The binder, an antibody Fv, covered a largely helical surface of a DUF3489 domain-containing protein from Alphaproteobacteria, along with nearby loops and strands. All structures and binding effects described here were computed, and none was measured.

Target sequence: MTKAKQQTATPVSEKGPSKLDRLIALLRQPDGATMPVMMEATQWQAHSVRGALAGSLRKKGHAVQSAAKDGVRTWRIVEAAQ

Starting design: VH: EVQLQESGAELMKPGASVKISCKATGYTITKHAMEWIKQRPGHSLEWIGEIQLEFGLIYYNEKVKGKVTFTADASSNTAYMQLSSLTSEDSAVYYCARINNGLDYWGQGTTLTVSS VL: DIELTQSPATLSVTPGDSVSLSCRASQSVQNLLHWYQQKSHESPRLLIKYAKKLVSGIPSRFSGSGSGTDFTLSINSVETEDFGVYFCQQDLDLPLTFGGGTKLDIK

Numbering is sequential along each chain. Binder residues are marked heavy or light, and all others belong to the target.

The heavy chain initially met Gln45, His47 and Gly51. The light chain covered Met35, Pro36, Met39 and Arg50, and reached Gly71, Arg73 and Trp75. Each variant was built on and compared with the incumbent, the best design up to that point.

## Variant 1: heavy 99

Heavy Ile99, which rested against His47 from CDR-H3, was changed to Tyr. This was predicted to be deleterious. The tyrosine touched both Gln45 and His47, but neighbouring heavy Asn100 lost its hydrogen bond to Gln45. The larger ring may have disturbed the fit of the loop.

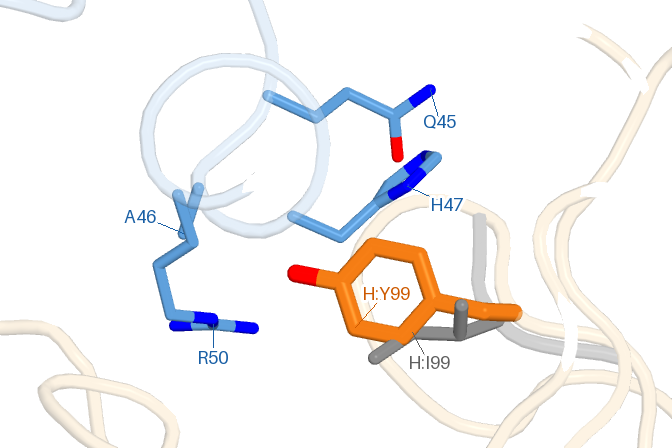
Heavy Ile99 to Tyr near Gln45, His47 and Arg50, with the old side chain gray, the new one orange and target residues blue. In every panel, a dashed line is a polar contact in that particular model; a bond that most other predictions lack is treated as absent in the text.

## Variant 2: light 91

Light Asp91 in CDR-L3 held Arg50 through a salt bridge and a backbone hydrogen bond. Changing it to Asn was predicted to be neutral. The asparagine only grazed Ala46 and Arg50, while heavy Glu50 formed its own salt bridge with the arginine, perhaps compensating for the missing charge.

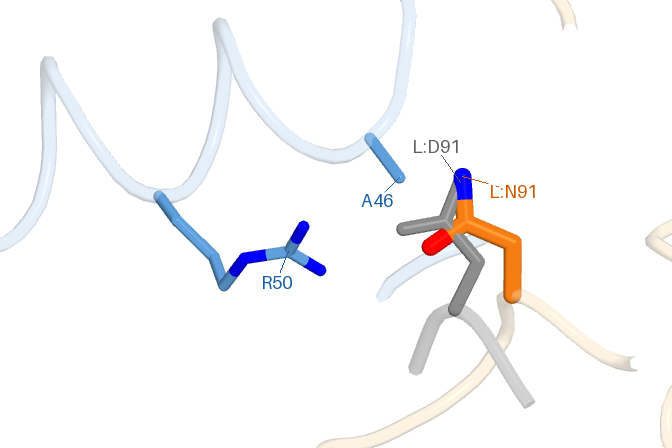
Light Asp91 to Asn, with Ala46 and Arg50.

## Variant 3: light 27

Light Gln27, a CDR-L1 residue in glancing contact with Ala68, Gly71 and Arg73, became Trp. The predicted effect was neutral. The ring settled against Ala68 and Gly71, and heavy Glu50 and heavy Tyr59 gained bonds to Arg50, but light Asp91 lost its backbone bond there. Gains and losses may have cancelled.

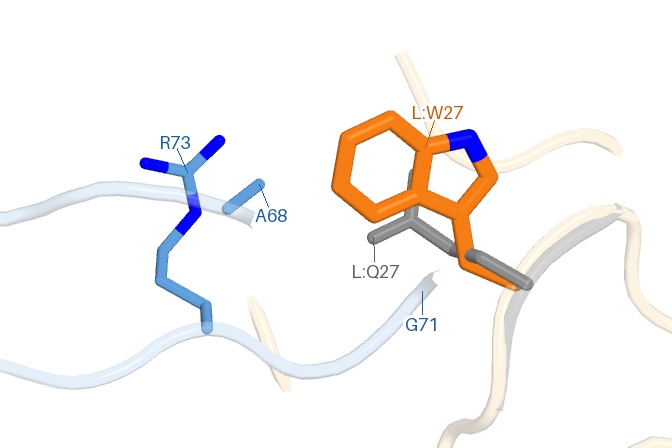
Light Gln27 to Trp near Ala68, Gly71 and Arg73, with the old binder laid onto the new pose.

## Variant 4: heavy 101

Heavy Asn101 lay against Gln45 and bonded to it through the backbone. Its change to Glu was predicted to be neutral. Both contacts survived, probably because a backbone bond depends little on the side chain.

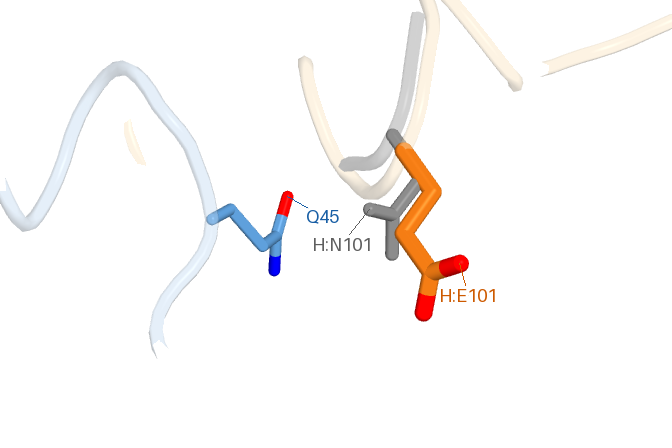
Heavy Asn101 to Glu beside Gln45.

## Variant 5: heavy 57

In CDR-H2, heavy Leu57 sat on Gly51 and was changed to Gln. The variant was predicted to be beneficial and became the incumbent. The glutamine reached Ala54 as well as Gly51, heavy Gln52 added a hydrogen bond to His47, and heavy Phe55 met Ser48 and Ala52. The longer side chain may have helped the loop lie along these small helical residues.

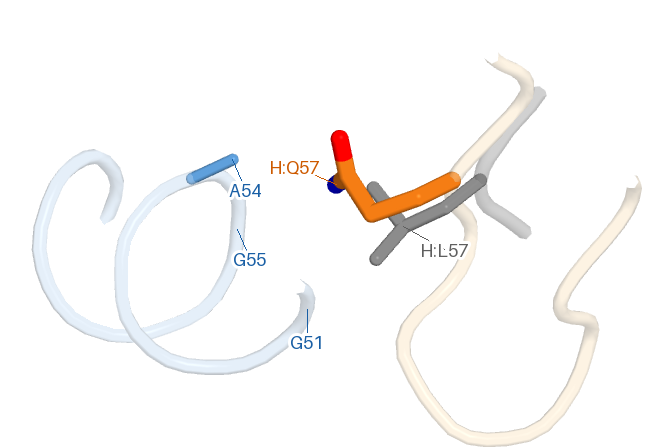
Heavy Leu57 to Gln, with Gly51, Ala54 and Gly55.

## Variant 6: light 92

Light Leu92 touched Met35 and made a backbone hydrogen bond to Arg50. Ile in its place was predicted to be deleterious. The Met35 contact remained, but the bond disappeared, as did the light Asp91 salt bridge and the light Ser28 bond to Gly71. Isoleucine branches close to the backbone, which may have distorted CDR-L3.

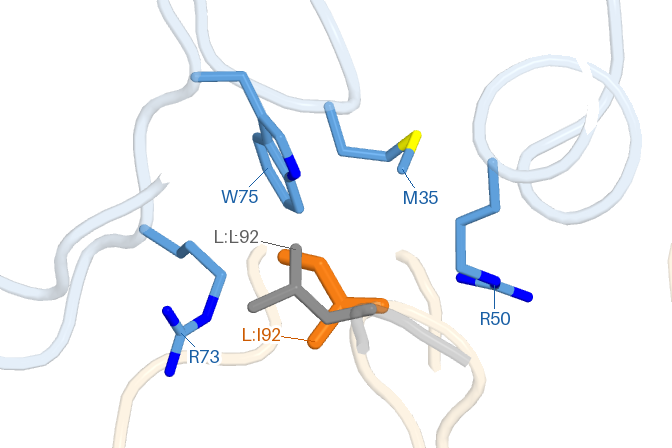
Light Leu92 to Ile among Met35, Arg50, Arg73 and Trp75.

## Variant 7: heavy 52 and 100, light 30 and 91

This variant combined heavy Gln52 to Gly, heavy Asn100 to Phe, light Gln30 to Asn and light Asp91 to Val. The old residues had, respectively, bonded to His47, bonded to Gln45, touched Thr34 and Pro36, and held Arg50. The set was predicted to be deleterious.

The glycine made no lasting contact, the phenylalanine and valine only brushed the target, and the asparagine kept Pro36 alone. Losing several polar anchors at once probably mattered, though no single change could be blamed.

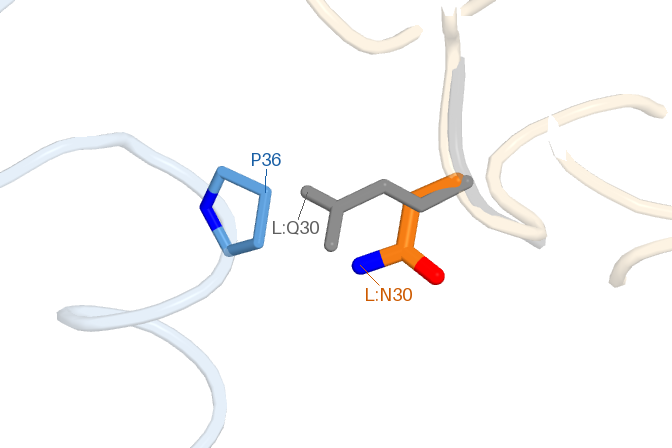
Light Gln30 to Asn near Pro36, with the old binder laid onto the new pose.

## Variant 8: heavy 57

Heavy Gln57, lying over Gly51 and Ala54, was changed to Trp. The outcome was predicted to be neutral, and the glutamine stayed. Tryptophan covered the same two residues, while heavy Phe55 lost Gly51 and Ala52 and the light chain gained some packing. Reaching Ala54 may have counted for more than polarity at this position.

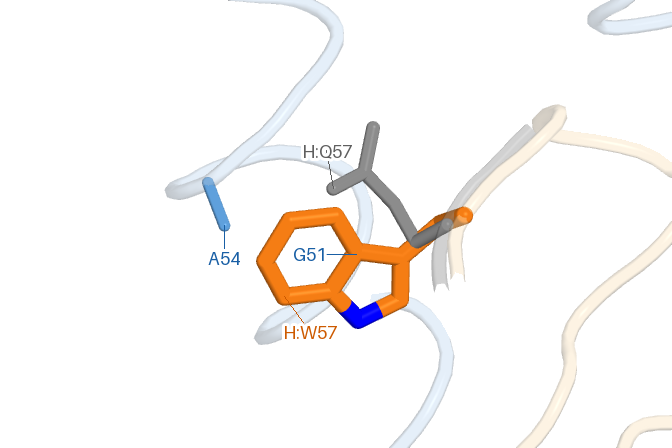
Heavy Gln57 to Trp over Gly51 and Ala54, with the old binder laid onto the new pose.

## Variant 9: heavy 52, light 28, 30 and 91

The changes were heavy Gln52 to Asn, light Ser28 to Gln, light Gln30 to Tyr and light Asp91 to Glu. The old residues had engaged His47, the Gly71 backbone, Thr34 and Pro36, and Arg50, in that order. Together the changes were predicted to be beneficial, and all four entered the incumbent.

Heavy Asn52 still bonded to the His47 backbone, and light Gln28 to that of Gly71. Light Tyr30 lay on Pro36, a common pairing of rings. Light Glu91 touched Ala46 and kept the backbone bond to Arg50, without the salt bridge. Preserving these hydrogen bonds may have helped, but the gain could not be assigned to one change.

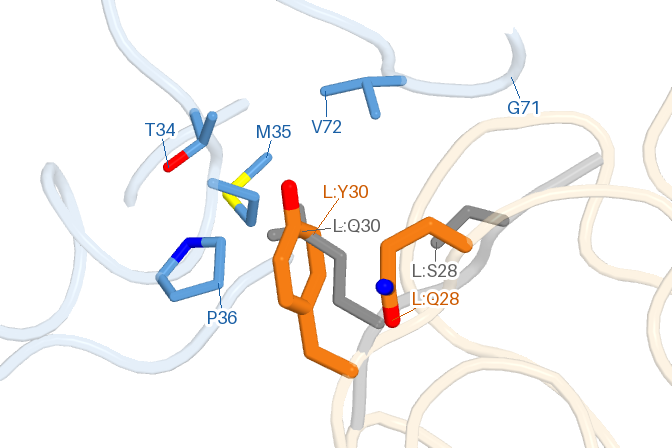
Light Gln30 to Tyr and light Ser28 to Gln, with Thr34, Pro36, Gly71 and Val72.

## Variant 10: light 92

Light Leu92, still touching Met35 and bonded to Arg50, became Glu. Predicted to be beneficial, this change was carried forward. The glutamate gave up Met35 but, unlike isoleucine, retained the backbone bond. Negative charge near Arg50 and Arg73 may have helped, although no new salt bridge appeared.

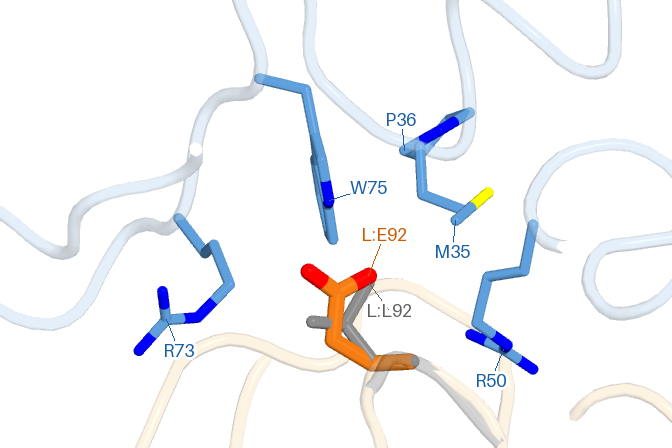
Light Leu92 to Glu, with Met35, Arg50 and Arg73.

## Variant 11: heavy 101, light 30, 91 and 93

Heavy Asn101 to Lys was combined with light Tyr30 to Trp, light Glu91 to Leu and light Asp93 to Thr. The old residues had contacted, in turn, Gln45, Thr34 and Pro36, Ala46 and Arg50, and Arg73, the last through a salt bridge. The combination was predicted to be strongly deleterious.

The binder could not be placed reliably, so its new contacts were unknown. Removing two acids and adding a lysine plausibly suited this arginine-bearing surface poorly, but the individual effects were not separated.

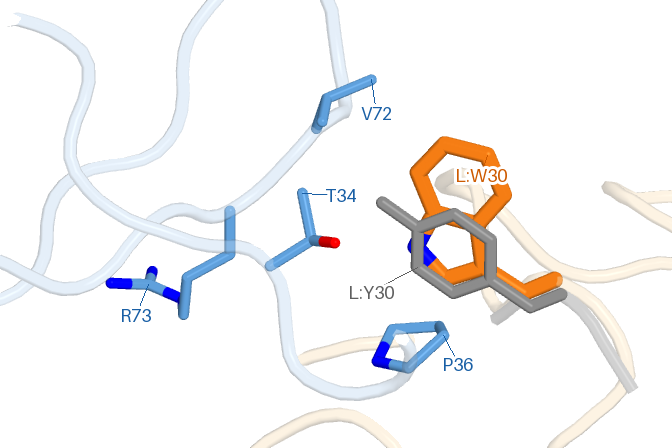
Light Tyr30 to Trp near Thr34 and Pro36, with the variant laid onto the earlier design's pose.

## Variant 12: heavy 56

Heavy Gly56 in CDR-H2 had no consistent contact with the target and was changed to Asn. The prediction was neutral. The asparagine also stayed clear of the target, which probably left it little to influence.

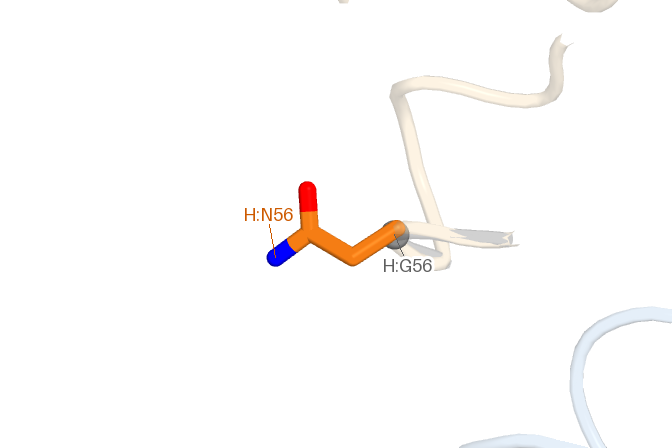
Heavy Gly56 to Asn, with no target residue close enough to be drawn.

## Variant 13: light 32

Light Leu32 in CDR-L1 nestled against Met35 and Met39. Changing it to Val was predicted to be strongly deleterious. The valine lost both methionines, and light Glu91 lost its backbone bond to Arg50. New salt bridges to Arg50 from heavy Glu50 and light Glu91 did not make up the difference. Valine was probably too short to fill this hydrophobic patch.

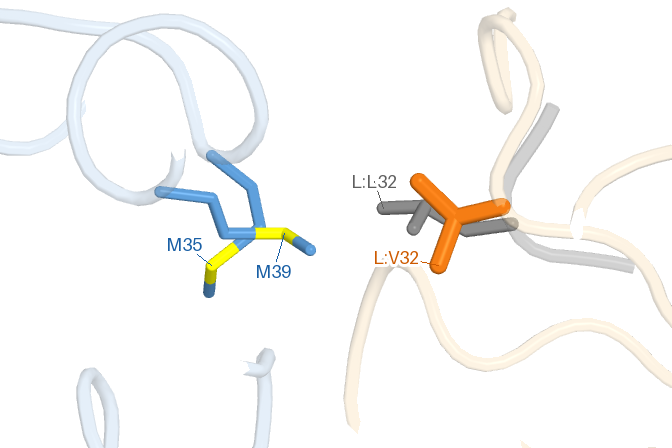
Light Leu32 to Val facing Met35 and Met39.

## Variant 14: heavy 59

Heavy Tyr59, which bonded to the Arg50 backbone and touched Ala54, became Pro. This change was predicted to be beneficial and joined the incumbent. The proline made no stable target contact, while heavy Phe55 gained one with Trp44. Proline may have reshaped or stiffened CDR-H2, but the contacts alone did not explain the gain.

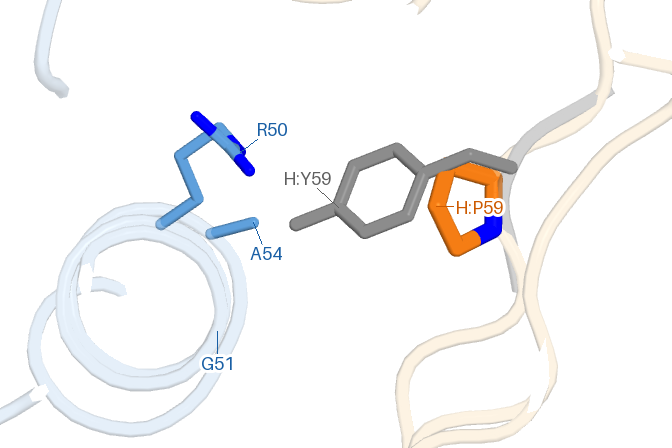
Heavy Tyr59 to Pro, with Arg50, Gly51 and Ala54.

## Variant 15: heavy 33

Heavy Ala33 in CDR-H1 abutted His47 and was changed to Thr. The result was predicted to be deleterious. Threonine added a hydrogen bond to His47, and heavy Glu35 and heavy Glu50 formed salt bridges with Arg50, yet light Glu91 lost its backbone bond. The extra bulk may have shifted the binder into a poorer fit.

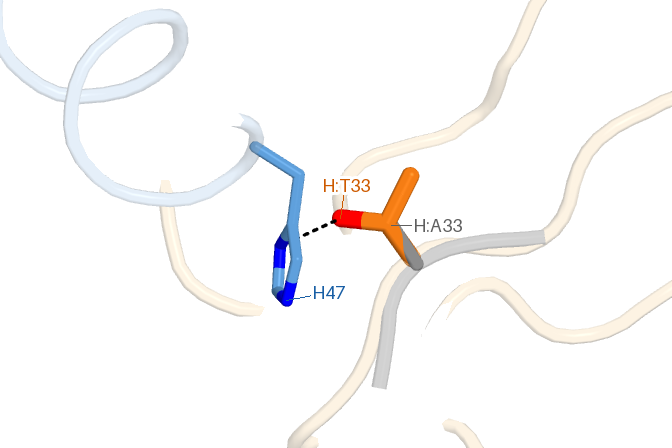
Heavy Ala33 to Thr against His47.

## The final design and what the predictions favor

The best design was variant 14. It carried heavy Gln52 to Asn, Leu57 to Gln and Tyr59 to Pro, plus light Ser28 to Gln, Gln30 to Tyr, Asp91 to Glu and Leu92 to Glu. It was predicted to be far better than the start, with a confidently modelled interface.

Final sequence: VH: EVQLQESGAELMKPGASVKISCKATGYTITKHAMEWIKQRPGHSLEWIGEINLEFGQIPYNEKVKGKVTFTADASSNTAYMQLSSLTSEDSAVYYCARINNGLDYWGQGTTLTVSS VL: DIELTQSPATLSVTPGDSVSLSCRASQQVYNLLHWYQQKSHESPRLLIKYAKKLVSGIPSRFSGSGSGTDFTLSINSVETEDFGVYFCQQEEDLPLTFGGGTKLDIK

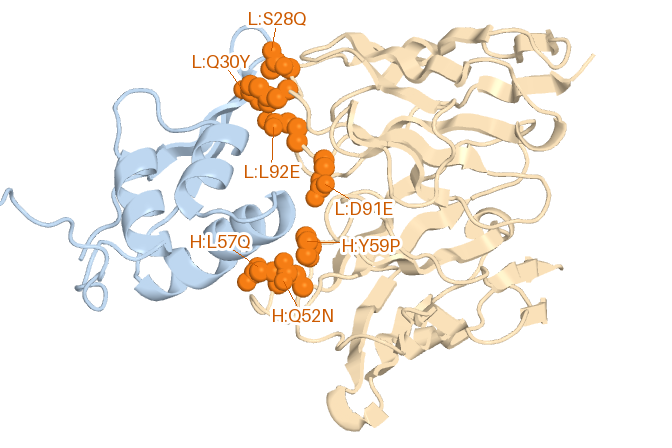
The final complex, with the target pale blue, the binder pale orange and side chains that differ from the start as orange spheres.

On the light chain, the predictions favor a hydrophobic side chain with leucine's reach at light 32, against Met35 and Met39. They also favor an acidic CDR-L3, with light Glu91 and Glu92 bonding to Arg50 through their backbones and light Asp93 pairing with Arg73. Light Tyr30 on Pro36 and the light Gln28 backbone at Gly71 completed this side, though neither was tested alone.

On the heavy chain, they favor compact heavy Ala33 and Ile99 around His47, with hydrogen bonds from heavy Asn52 to its backbone and from heavy Asn100 and Asn101 to Gln45. Heavy Phe55 and a heavy 57 side chain that reaches Ala54 covered the helix, supported perhaps indirectly by heavy Pro59.

The predictions argue against added bulk beside His47, shortening light 32, branching near the backbone at light 92, and removing several polar or acidic contacts together. Extra salt bridges to Arg50 were no guarantee of improvement, and preserving the close fit around them appeared to matter more.